The surface that the binder covered combined a helix bearing aromatic and charged side chains, the start of another helix, and neighboring loops. It belongs to an AraC effector-binding domain-containing protein from Planctomycetia, and the sequence shown may be a single domain of that protein.

Target: MNIEIVEEPIRFQLHGIEGVVENERYGEVGFRLMNEMWQVVKGAGIPTTGINHWVYLLGGRMFVGVELRSPQSLPTPDPIEPLEFELERYMKHVHVGPYQALPQKWAELKAELAGRSEVIGSPSLEVYGHHCAEPSKLETTILIGLRAKPA

Starting design, a 92-residue minibinder: SPREELAEALKDPGAMNFVLNLGMGMNFGFEDELTPEEQAQLQKVEKKIQKVMKENPDADDEEVFEAIMEALSEDEMEFLLDLYDRFFGVKR

This is the structural model for those sequences.
């Protein structure tokens, strides 16, 4: 499997909602957070890029958010919170196809990283590509934060 | 009419997203809480949604959603709405 280790930092400035995941129900919790976020964002008329980011945090927490189209000089409405983070070093993989294959893809990527003696950091995330009616063409970018390698 | 009421309920943005993401293959994680009959019905409805999406590759989300609603029976729409309300019911 081809994976890309990227050493050039990438920064994310997201707005969305954090939640706790119980029993590894990431799909259920993520979808609930995503729906609530969109109801609030659309209800408030906040312009966004439309690109969903599912961010996996430590302690069984996750955050679902989007990038806004313009800088926010005023607070966003509750429960929308900002989340800023930087991945200084990370694995990048673009998955093409229906979302049902994503859990297996994550397992394969984690096994590949472990086989390379990479230490997984936090956070990791899925960036869902722009909408596409044909599921076989959906693109989901997986980014897994990595700890710095010892010199 | 019952069909029109169901279609209107499923136009709720959250419910619409549920339907579209079923077609995209999203794994929600609730399938093990369904009876075997519910699991079978979900698989049939998912296949219908996926077929409609495959037949409308250039449609935007709203266009493909309308096509999905045209393809589903009244019972299938009720089933989807019941599932959505059960697991994701909207806060007021």
């Amino acid at each position: 499997m081809n994976i890309e280790i990227v050493e050039e930092p990438i920064r994310f400035q997201l707005h969305g909602i954090e939640g706790v995941v119980e029993n590894e129900r990431y799909g259920e919790v993520g979808f609930r957070l995503m729906n609530e976020m969109w109801q609030v964002v659309k209800g408030a008329g906040i312009p966004t890029t439309g690109i969903n980011h599912w961010v996996y945090l430590l302690g069984g927490r996750m955050f679902v958010g989007v990038e806004l189209r313009s800088p926010q000089s005023l607070p966003t409405p509750d429960p929308i919170e900002p989340l800023e983070f930087e991945l200084e070093r990370y694995m990048k993989h673009v998955h093409v196809g229906p979302y049902q294959a994503l859990p297996q893809k994550w397992a394969e990527l984690k096994a590949e990283l472990a086989g390379r003696s990479e230490v997984i950091g936090s956070p990791s995330l899925e960036v869902y590509g722009h909408h596409c009616a044909e599921p076989s063409k959906l693109e989901t970018t997986i980014l897994i934060g990595l700890r710095a390698k010892p010199a | 009419s019952p069909r029109e009421e169901l279609a209107e309920a499923l136009k709720d943005p959250g419910a619409m997203n549920f339907v579209l993401n079923l077609g995209m293959g999203m794994n929600f994680g609730f399938e093990d809480e369904l009876t075997p009959e519910e699991q079978a019905q979900l698989q049939k409805v998912e296949k219908k949604i996926q077929k409609v999406m495959k037949e409308n590759p250039d449609a935007d989300d709203e266009e493909v959603f309308e096509a999905i609603m045209e393809a589903l029976s009244e019972d299938e729409m009720e089933f989807l709405l019941d599932l959505y309300d059960r697991f994701f019911g909207v806060k007021r």

On the target, E28, F31, R32 and N35 lay along one helix, with R25 in the loop before it. Y99 and Q100 began the other helix, W54 sat on a strand, and E134, P135 and L138 formed a loop patch. The binder met this surface mainly with its second helix, the following loop and its fifth helix.

Every structure and binding effect described here was computed, not measured. Each variant was built on, and compared with, the best design so far, called the reference.

## Variant 1: E33→M/P57→M

E33→M/P57→M was predicted to destabilize the complex severely. In the reference, binder loop residue E33 formed a salt bridge with target R25, while P57, in another loop, rested against target E134. The variant could not be placed reliably on the target. Methionine lacks both glutamate's charge and proline's backbone restraint, so either swap could have contributed.

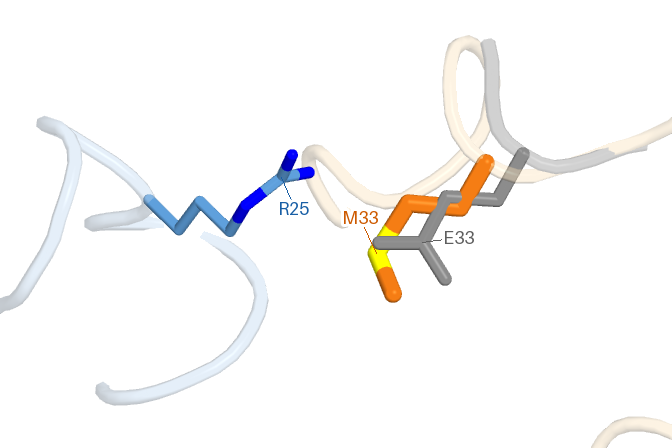
E33→M beside target R25; in the close-ups, old side chains are gray, new ones orange and target residues blue. Only one of the repeated predictions is pictured each time, with dashes for its possible hydrogen bonds; the text follows the consensus of the predictions, so the two can differ.

## Variant 2: M24→S/D61→F

The calculation disfavored M24→S/D61→F. In the binder's second helix, S24 kept the backbone hydrogen bond and side-chain contact with target Y99 and added a hydrogen bond to target H131, but lost methionine's contact with target L138. In the fourth helix, F61 only grazed H131, which D61 had lain against. Binder M53 newly reached target A133, yet the gains apparently did not repay the lost packing.

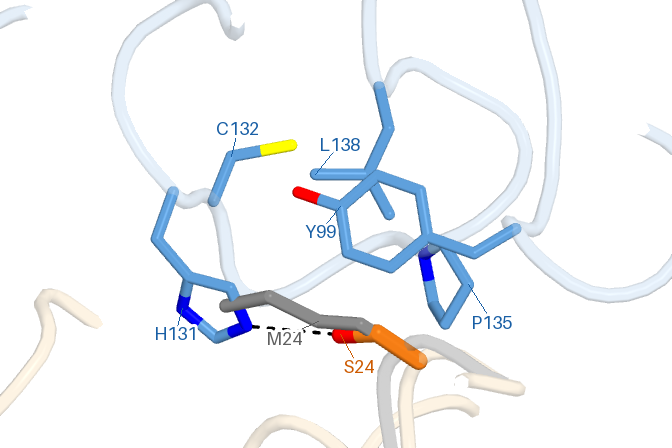
M24→S with target Y99, H131, C132, P135 and L138.

## Variant 3: G14→D

For G14→D alone, the predicted effect was strongly negative. The backbone of G14, in the binder's second helix, had hydrogen-bonded to target N35, and no dependable binding geometry emerged after the swap. Glycine lets a helix approach its partner closely, so a charged side chain may have found no room there.

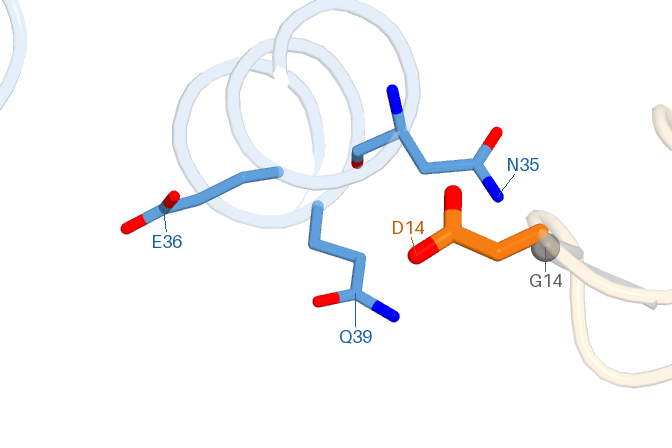
G14→D overlaid on the reference pose, with target N35, E36 and Q39.

## Variant 4: N21→D/G29→K

N21→D/G29→K was predicted to impair binding greatly. Binder N21 had leaned from the second helix onto target F31, and the backbone of loop residue G29 had hydrogen-bonded to target R25. The variant's position was left uncertain. A carboxylate against an aromatic face and a lysine near an arginine were both plausible liabilities.

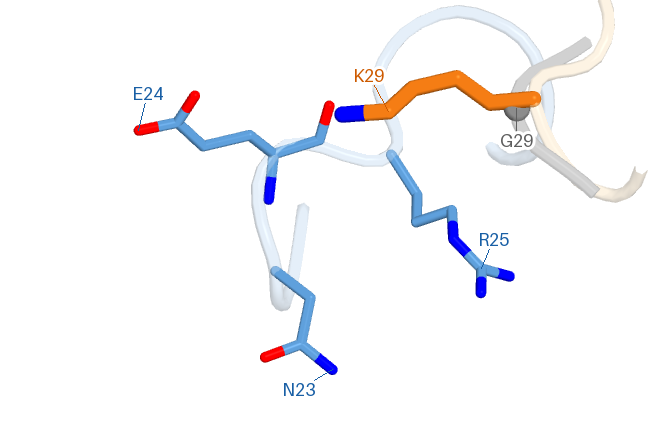
G29→K overlaid on the reference pose, with target N23, E24 and R25.

## Variant 5: E33→Y/F88→H

E33→Y/F88→H was predicted to be highly damaging, and the calculation settled on no clear arrangement. Tyrosine could not reproduce binder E33's salt bridge to target R25. F88, in the binder's fifth helix, had nestled among target E28, F31 and R32, where the smaller, more polar histidine might have fitted less well.

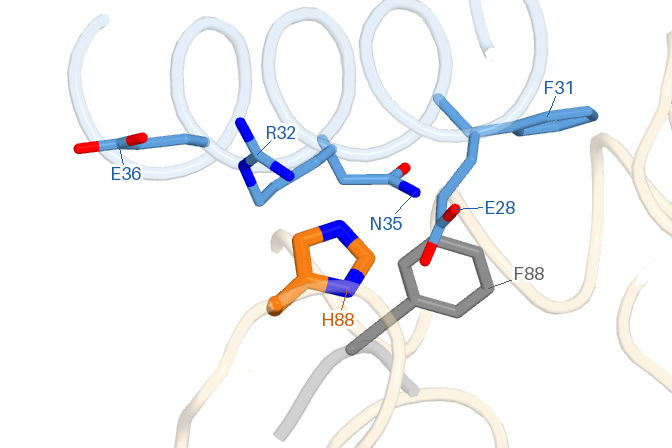
F88→H with target E28, F31, R32, N35 and E36.

## Variant 6: M24→L/D60→F

The predicted effect of M24→L/D60→F was negative by a wide margin. Binder M24 had touched target Y99 and L138, whereas loop residue D60 had no consistent partner. With no trustworthy model of the complex, the cause stayed open: branched leucine may not have matched methionine's reach, or phenylalanine may have disturbed the binder's loop.

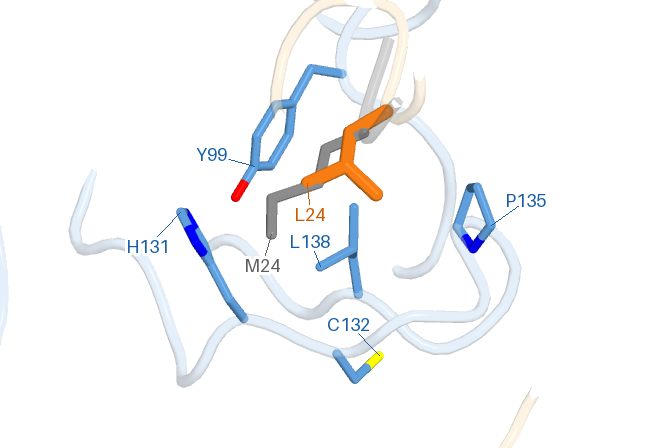
M24→L with target Y99, H131, C132, P135 and L138.

## Variant 7: G25→N/F88→W

G25→N/F88→W was heavily disfavored by the calculation, which could not locate the binder with confidence. Binder loop residue G25 had made a backbone-to-backbone hydrogen bond with target Q100, perhaps in a conformation easiest for glycine. Tryptophan may also have been too bulky for the space binder F88 filled beside target F31.

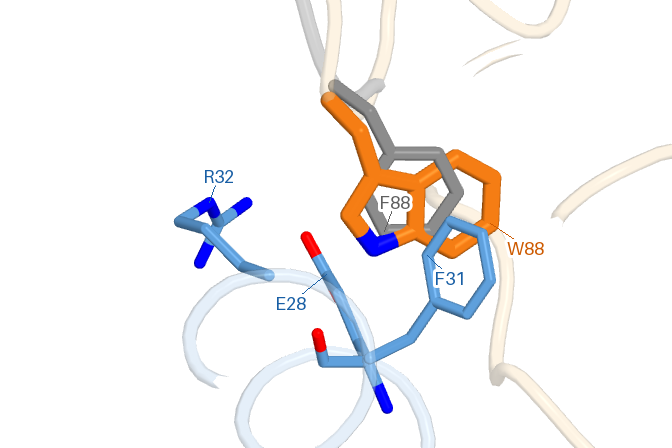
F88→W overlaid on the reference pose, with target E28, F31 and R32.

## Variant 8: F28→N/F88→M

A large destabilization of the complex was predicted for F28→N/F88→M. Binder loop residue F28 had shared a backbone hydrogen bond with target E28 and, like binder F88, pressed against target F31. No convincing bound structure remained. Removing both rings probably stripped away much of the nonpolar cover around F31, though their separate roles were not resolved.

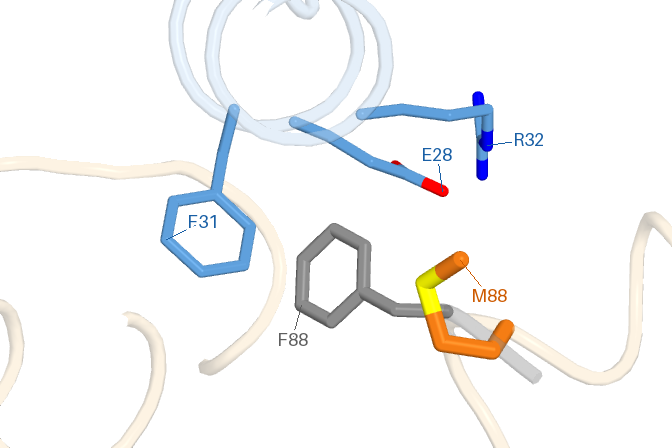
F88→M overlaid on the reference pose, with target E28, F31 and R32.

## Variant 9: M24→T/N56→M

M24→T/N56→M was predicted to impair binding sharply and yielded no reliable complex. Threonine is short and less suited to helices than methionine, so it may have failed to span target Y99 and L138. Binder loop residue N56 had merely brushed target A133. Serine, leucine and threonine had now all fared poorly at binder position 24, although always alongside another swap.

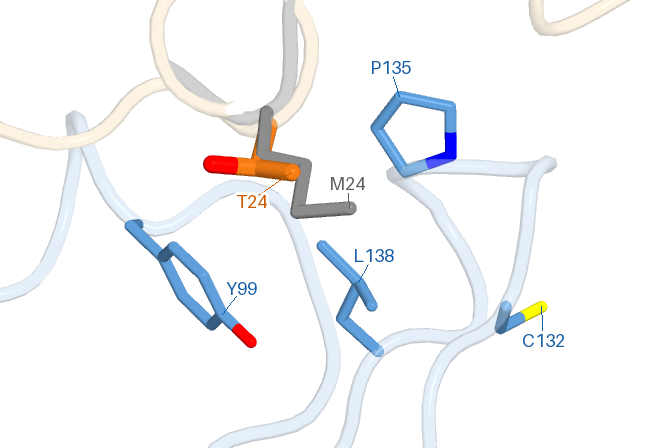
M24→T with target Y99, C132, P135 and L138.

## Variant 10: F18→Y/N27→I

The calculation strongly disfavored F18→Y/N27→I and left the binding mode undetermined. F18, in the binder's second helix, had lain against target F31, while loop residue N27 only skimmed target G27 and P103. Tyrosine's hydroxyl may have been hard to bury, or isoleucine may have crowded the loop; the pair could not distinguish these possibilities.

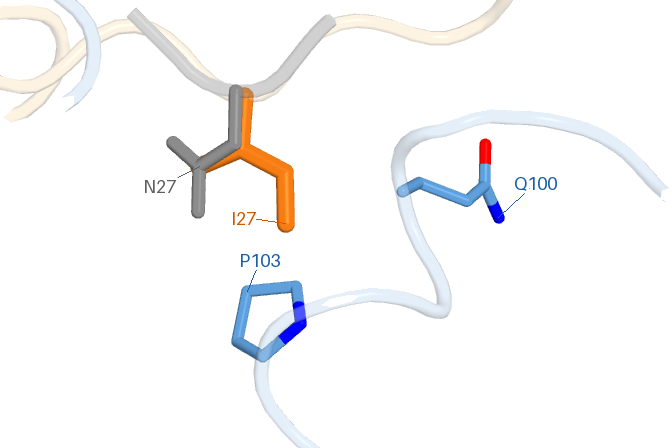
N27→I overlaid on the reference pose, with target Q100 and P103.

## Variant 11: E33→S

E33→S by itself was predicted to be damaging. Binder S33 still hydrogen-bonded to target R25, but glutamate's salt bridge and packing against that arginine were gone. A neutral hydrogen bond therefore seemed an incomplete substitute for a charge pair, consistent with the earlier variants carrying methionine or tyrosine here.

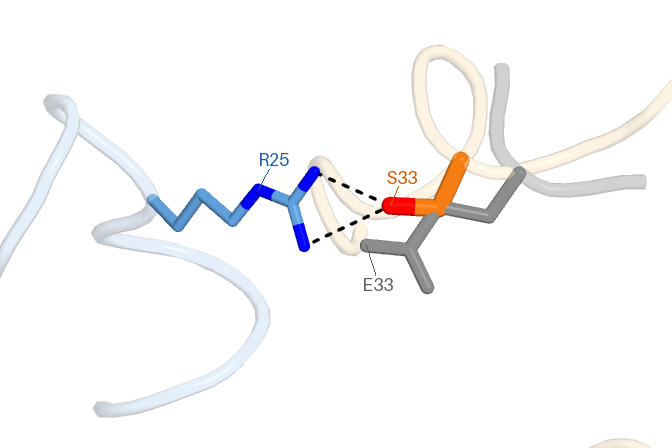
E33→S with target R25.

## Variant 12: Y84→W/F88→Y

Y84→W/F88→Y had a strongly negative predicted effect. Both positions were in the binder's fifth helix, where Y84 had lightly touched target F31 and N35, and F88 had sat against target E28, F31 and R32. The enlarged rings gave no credible docking and may have overfilled this area. Every replacement of F88 had accompanied a large predicted loss, but none was tested alone.

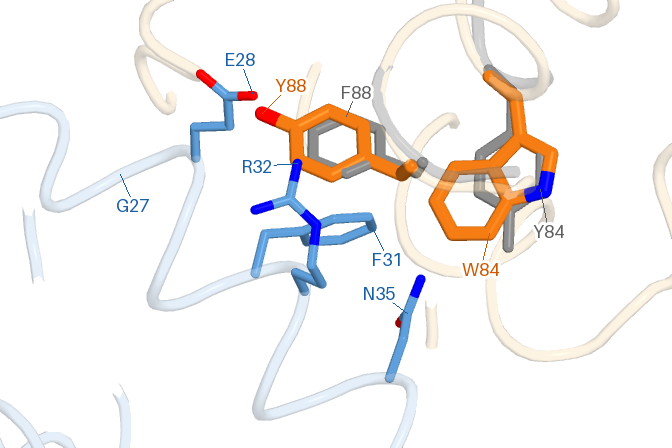
Y84→W/F88→Y overlaid on the reference pose, with target G27, E28, F31, R32 and N35.

## Variant 13: G14→A/V90→P

G14→A/V90→P was predicted to destabilize the complex. Binder A14 touched target N35 but lacked glycine's backbone hydrogen bond to it, and binder N21 lost contact with target F31. Loop position 90 had no persistent target contact before or after. As with aspartate, a side chain at position 14 may have pushed the helix away, although the proline could also have mattered.

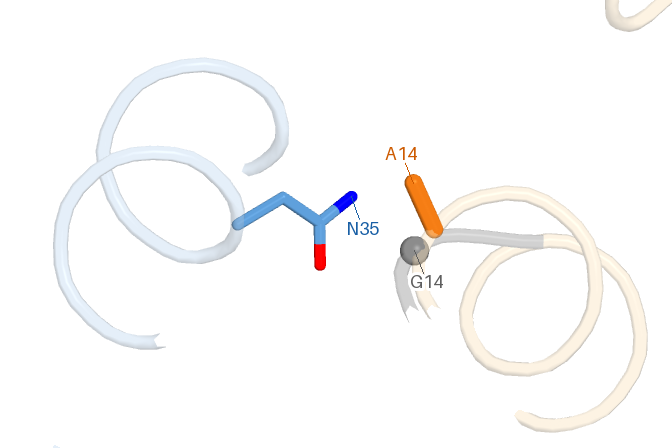
G14→A with target N35.

## Variant 14: F30→M

The single swap F30→M was predicted to be very damaging, leaving the binder without a well-defined placement. Binder loop residue F30 had only marginal contact with target R25, so the contacts did not explain the result. Its ring may have supported the binding loop from within the binder.

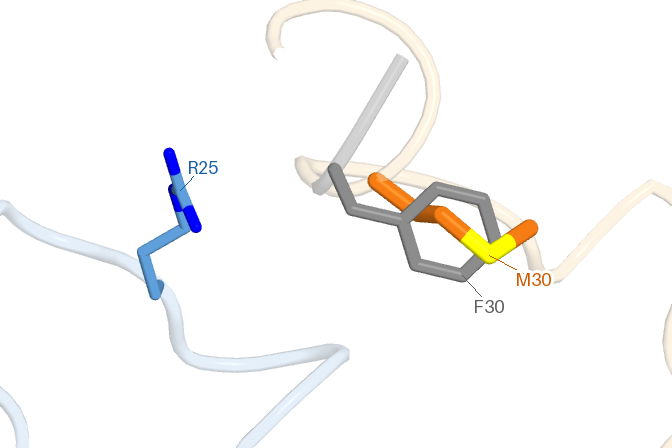
F30→M overlaid on the reference pose, with target R25.

## Variant 15: D32→E/K54→E

D32→E/K54→E was predicted to improve binding, and it became the reference. In the binder's third helix, E54 lay against target P135, whereas K54 had made no lasting contact. In the loop, E32 lost the faint touch that D32 had with target R25. The new packing against proline's nonpolar ring may have helped, but neither swap could be credited alone.

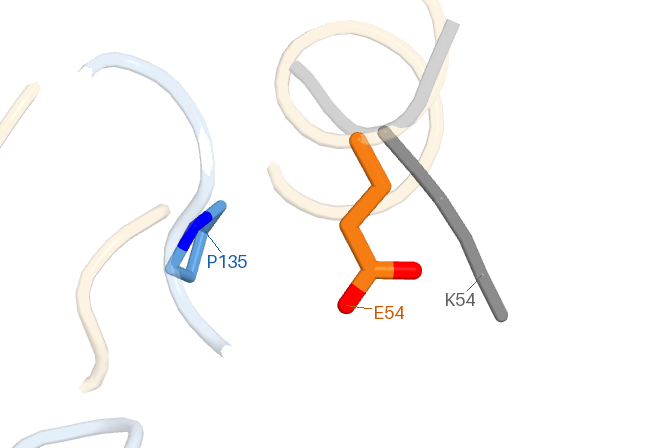
K54→E with target P135.

## Variant 16: E33→D

E33→D was predicted to be advantageous and joined the preceding two swaps in the reference. Binder D33 kept the salt bridge to target R25 while giving up glutamate's packing against it. Together with the serine result, this suggested that charge mattered more than length. The shorter side chain may have held the pair with less loss of flexibility.

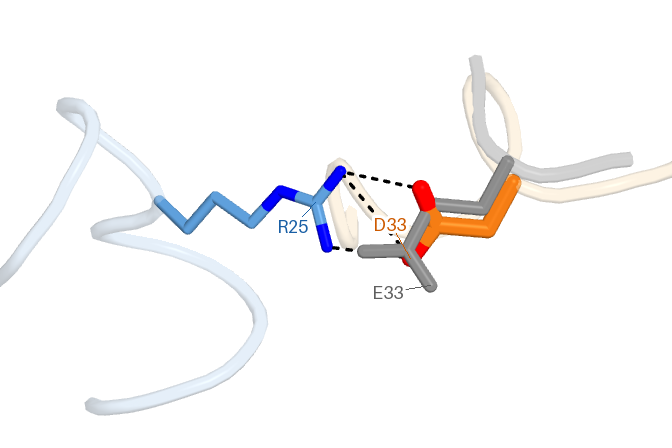
E33→D with target R25.

## Variant 17: N21→M/N27→V

The calculation favored N21→M/N27→V, and both swaps were kept. Where binder N21 had met only target F31, M21 also reached target M34 and Y99. Binder V27 settled against target Q100, replacing asparagine's glancing contacts. Binder F28 gained packing with target E28, while binder M26 lost contact with F31.

Broader nonpolar contact plausibly explained the gain, though the swaps were not separated. Valine's presence here also suggested that the earlier F18→Y/N27→I loss came from the tyrosine or from isoleucine's extra bulk.

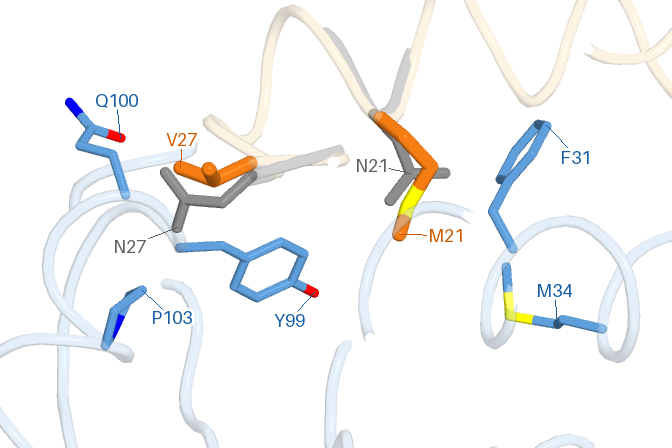
N21→M/N27→V with target F31, M34, Y99, Q100 and P103.

## The resulting design

The best design overall carried N21→M/N27→V/D32→E/E33→D/K54→E. It was predicted to bind far better than the start, with a confidently modelled interface.

Final sequence: SPREELAEALKDPGAMNFVLMLGMGMVFGFEEDLTPEEQAQLQKVEKKIQKVMEENPDADDEEVFEAIMEALSEDEMEFLLDLYDRFFGVKR

In this model, binder E32 joined D33 in forming a salt bridge to target R25, a contact not seen when that swap was introduced. Binder N17 hydrogen-bonded to target N35, and binder Q50, M53 and E54 gathered around target P135.

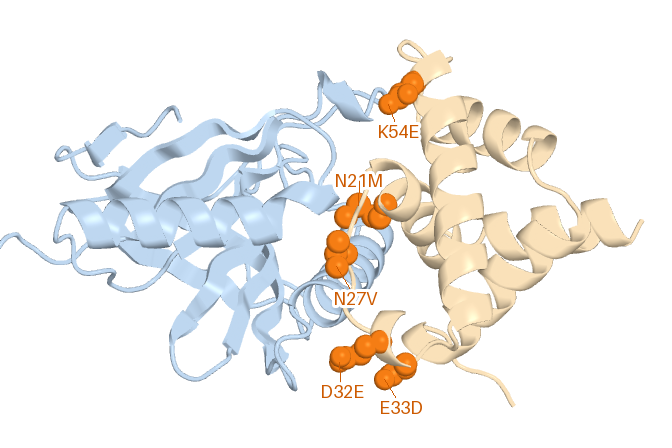
The final complex, with the target pale blue, the binder pale orange and side chains that differ from the start as orange spheres.

## What this target wants

The predictions favored nonpolar cover around target F31, supplied by binder F18, M21, F28 and F88, with N17 alongside. Long, flexible methionines at binder positions 21, 24 and 26 suited the adjoining surface of target M34, W54, Y99 and L138, and valine at 27 suited target Q100. Most of these preferences rested on paired swaps or on contacts alone.

The clearest isolated preference was for an acid at binder position 33 facing target R25, with aspartate favored over glutamate and glutamate over serine. The favored designs also kept backbone hydrogen bonds from binder G14, M24, G25, F28, G29 and F87 to target N35, Y99, Q100, E28, R25 and R32, respectively, and added packing at target P135.

The calculations argued against neutralizing binder position 33, adding a side chain at G14 or replacing F30, despite its slight contact with the target. Less directly, they discouraged replacing binder G25, G29, M24 or the phenylalanines around target F31, even with close chemical relatives.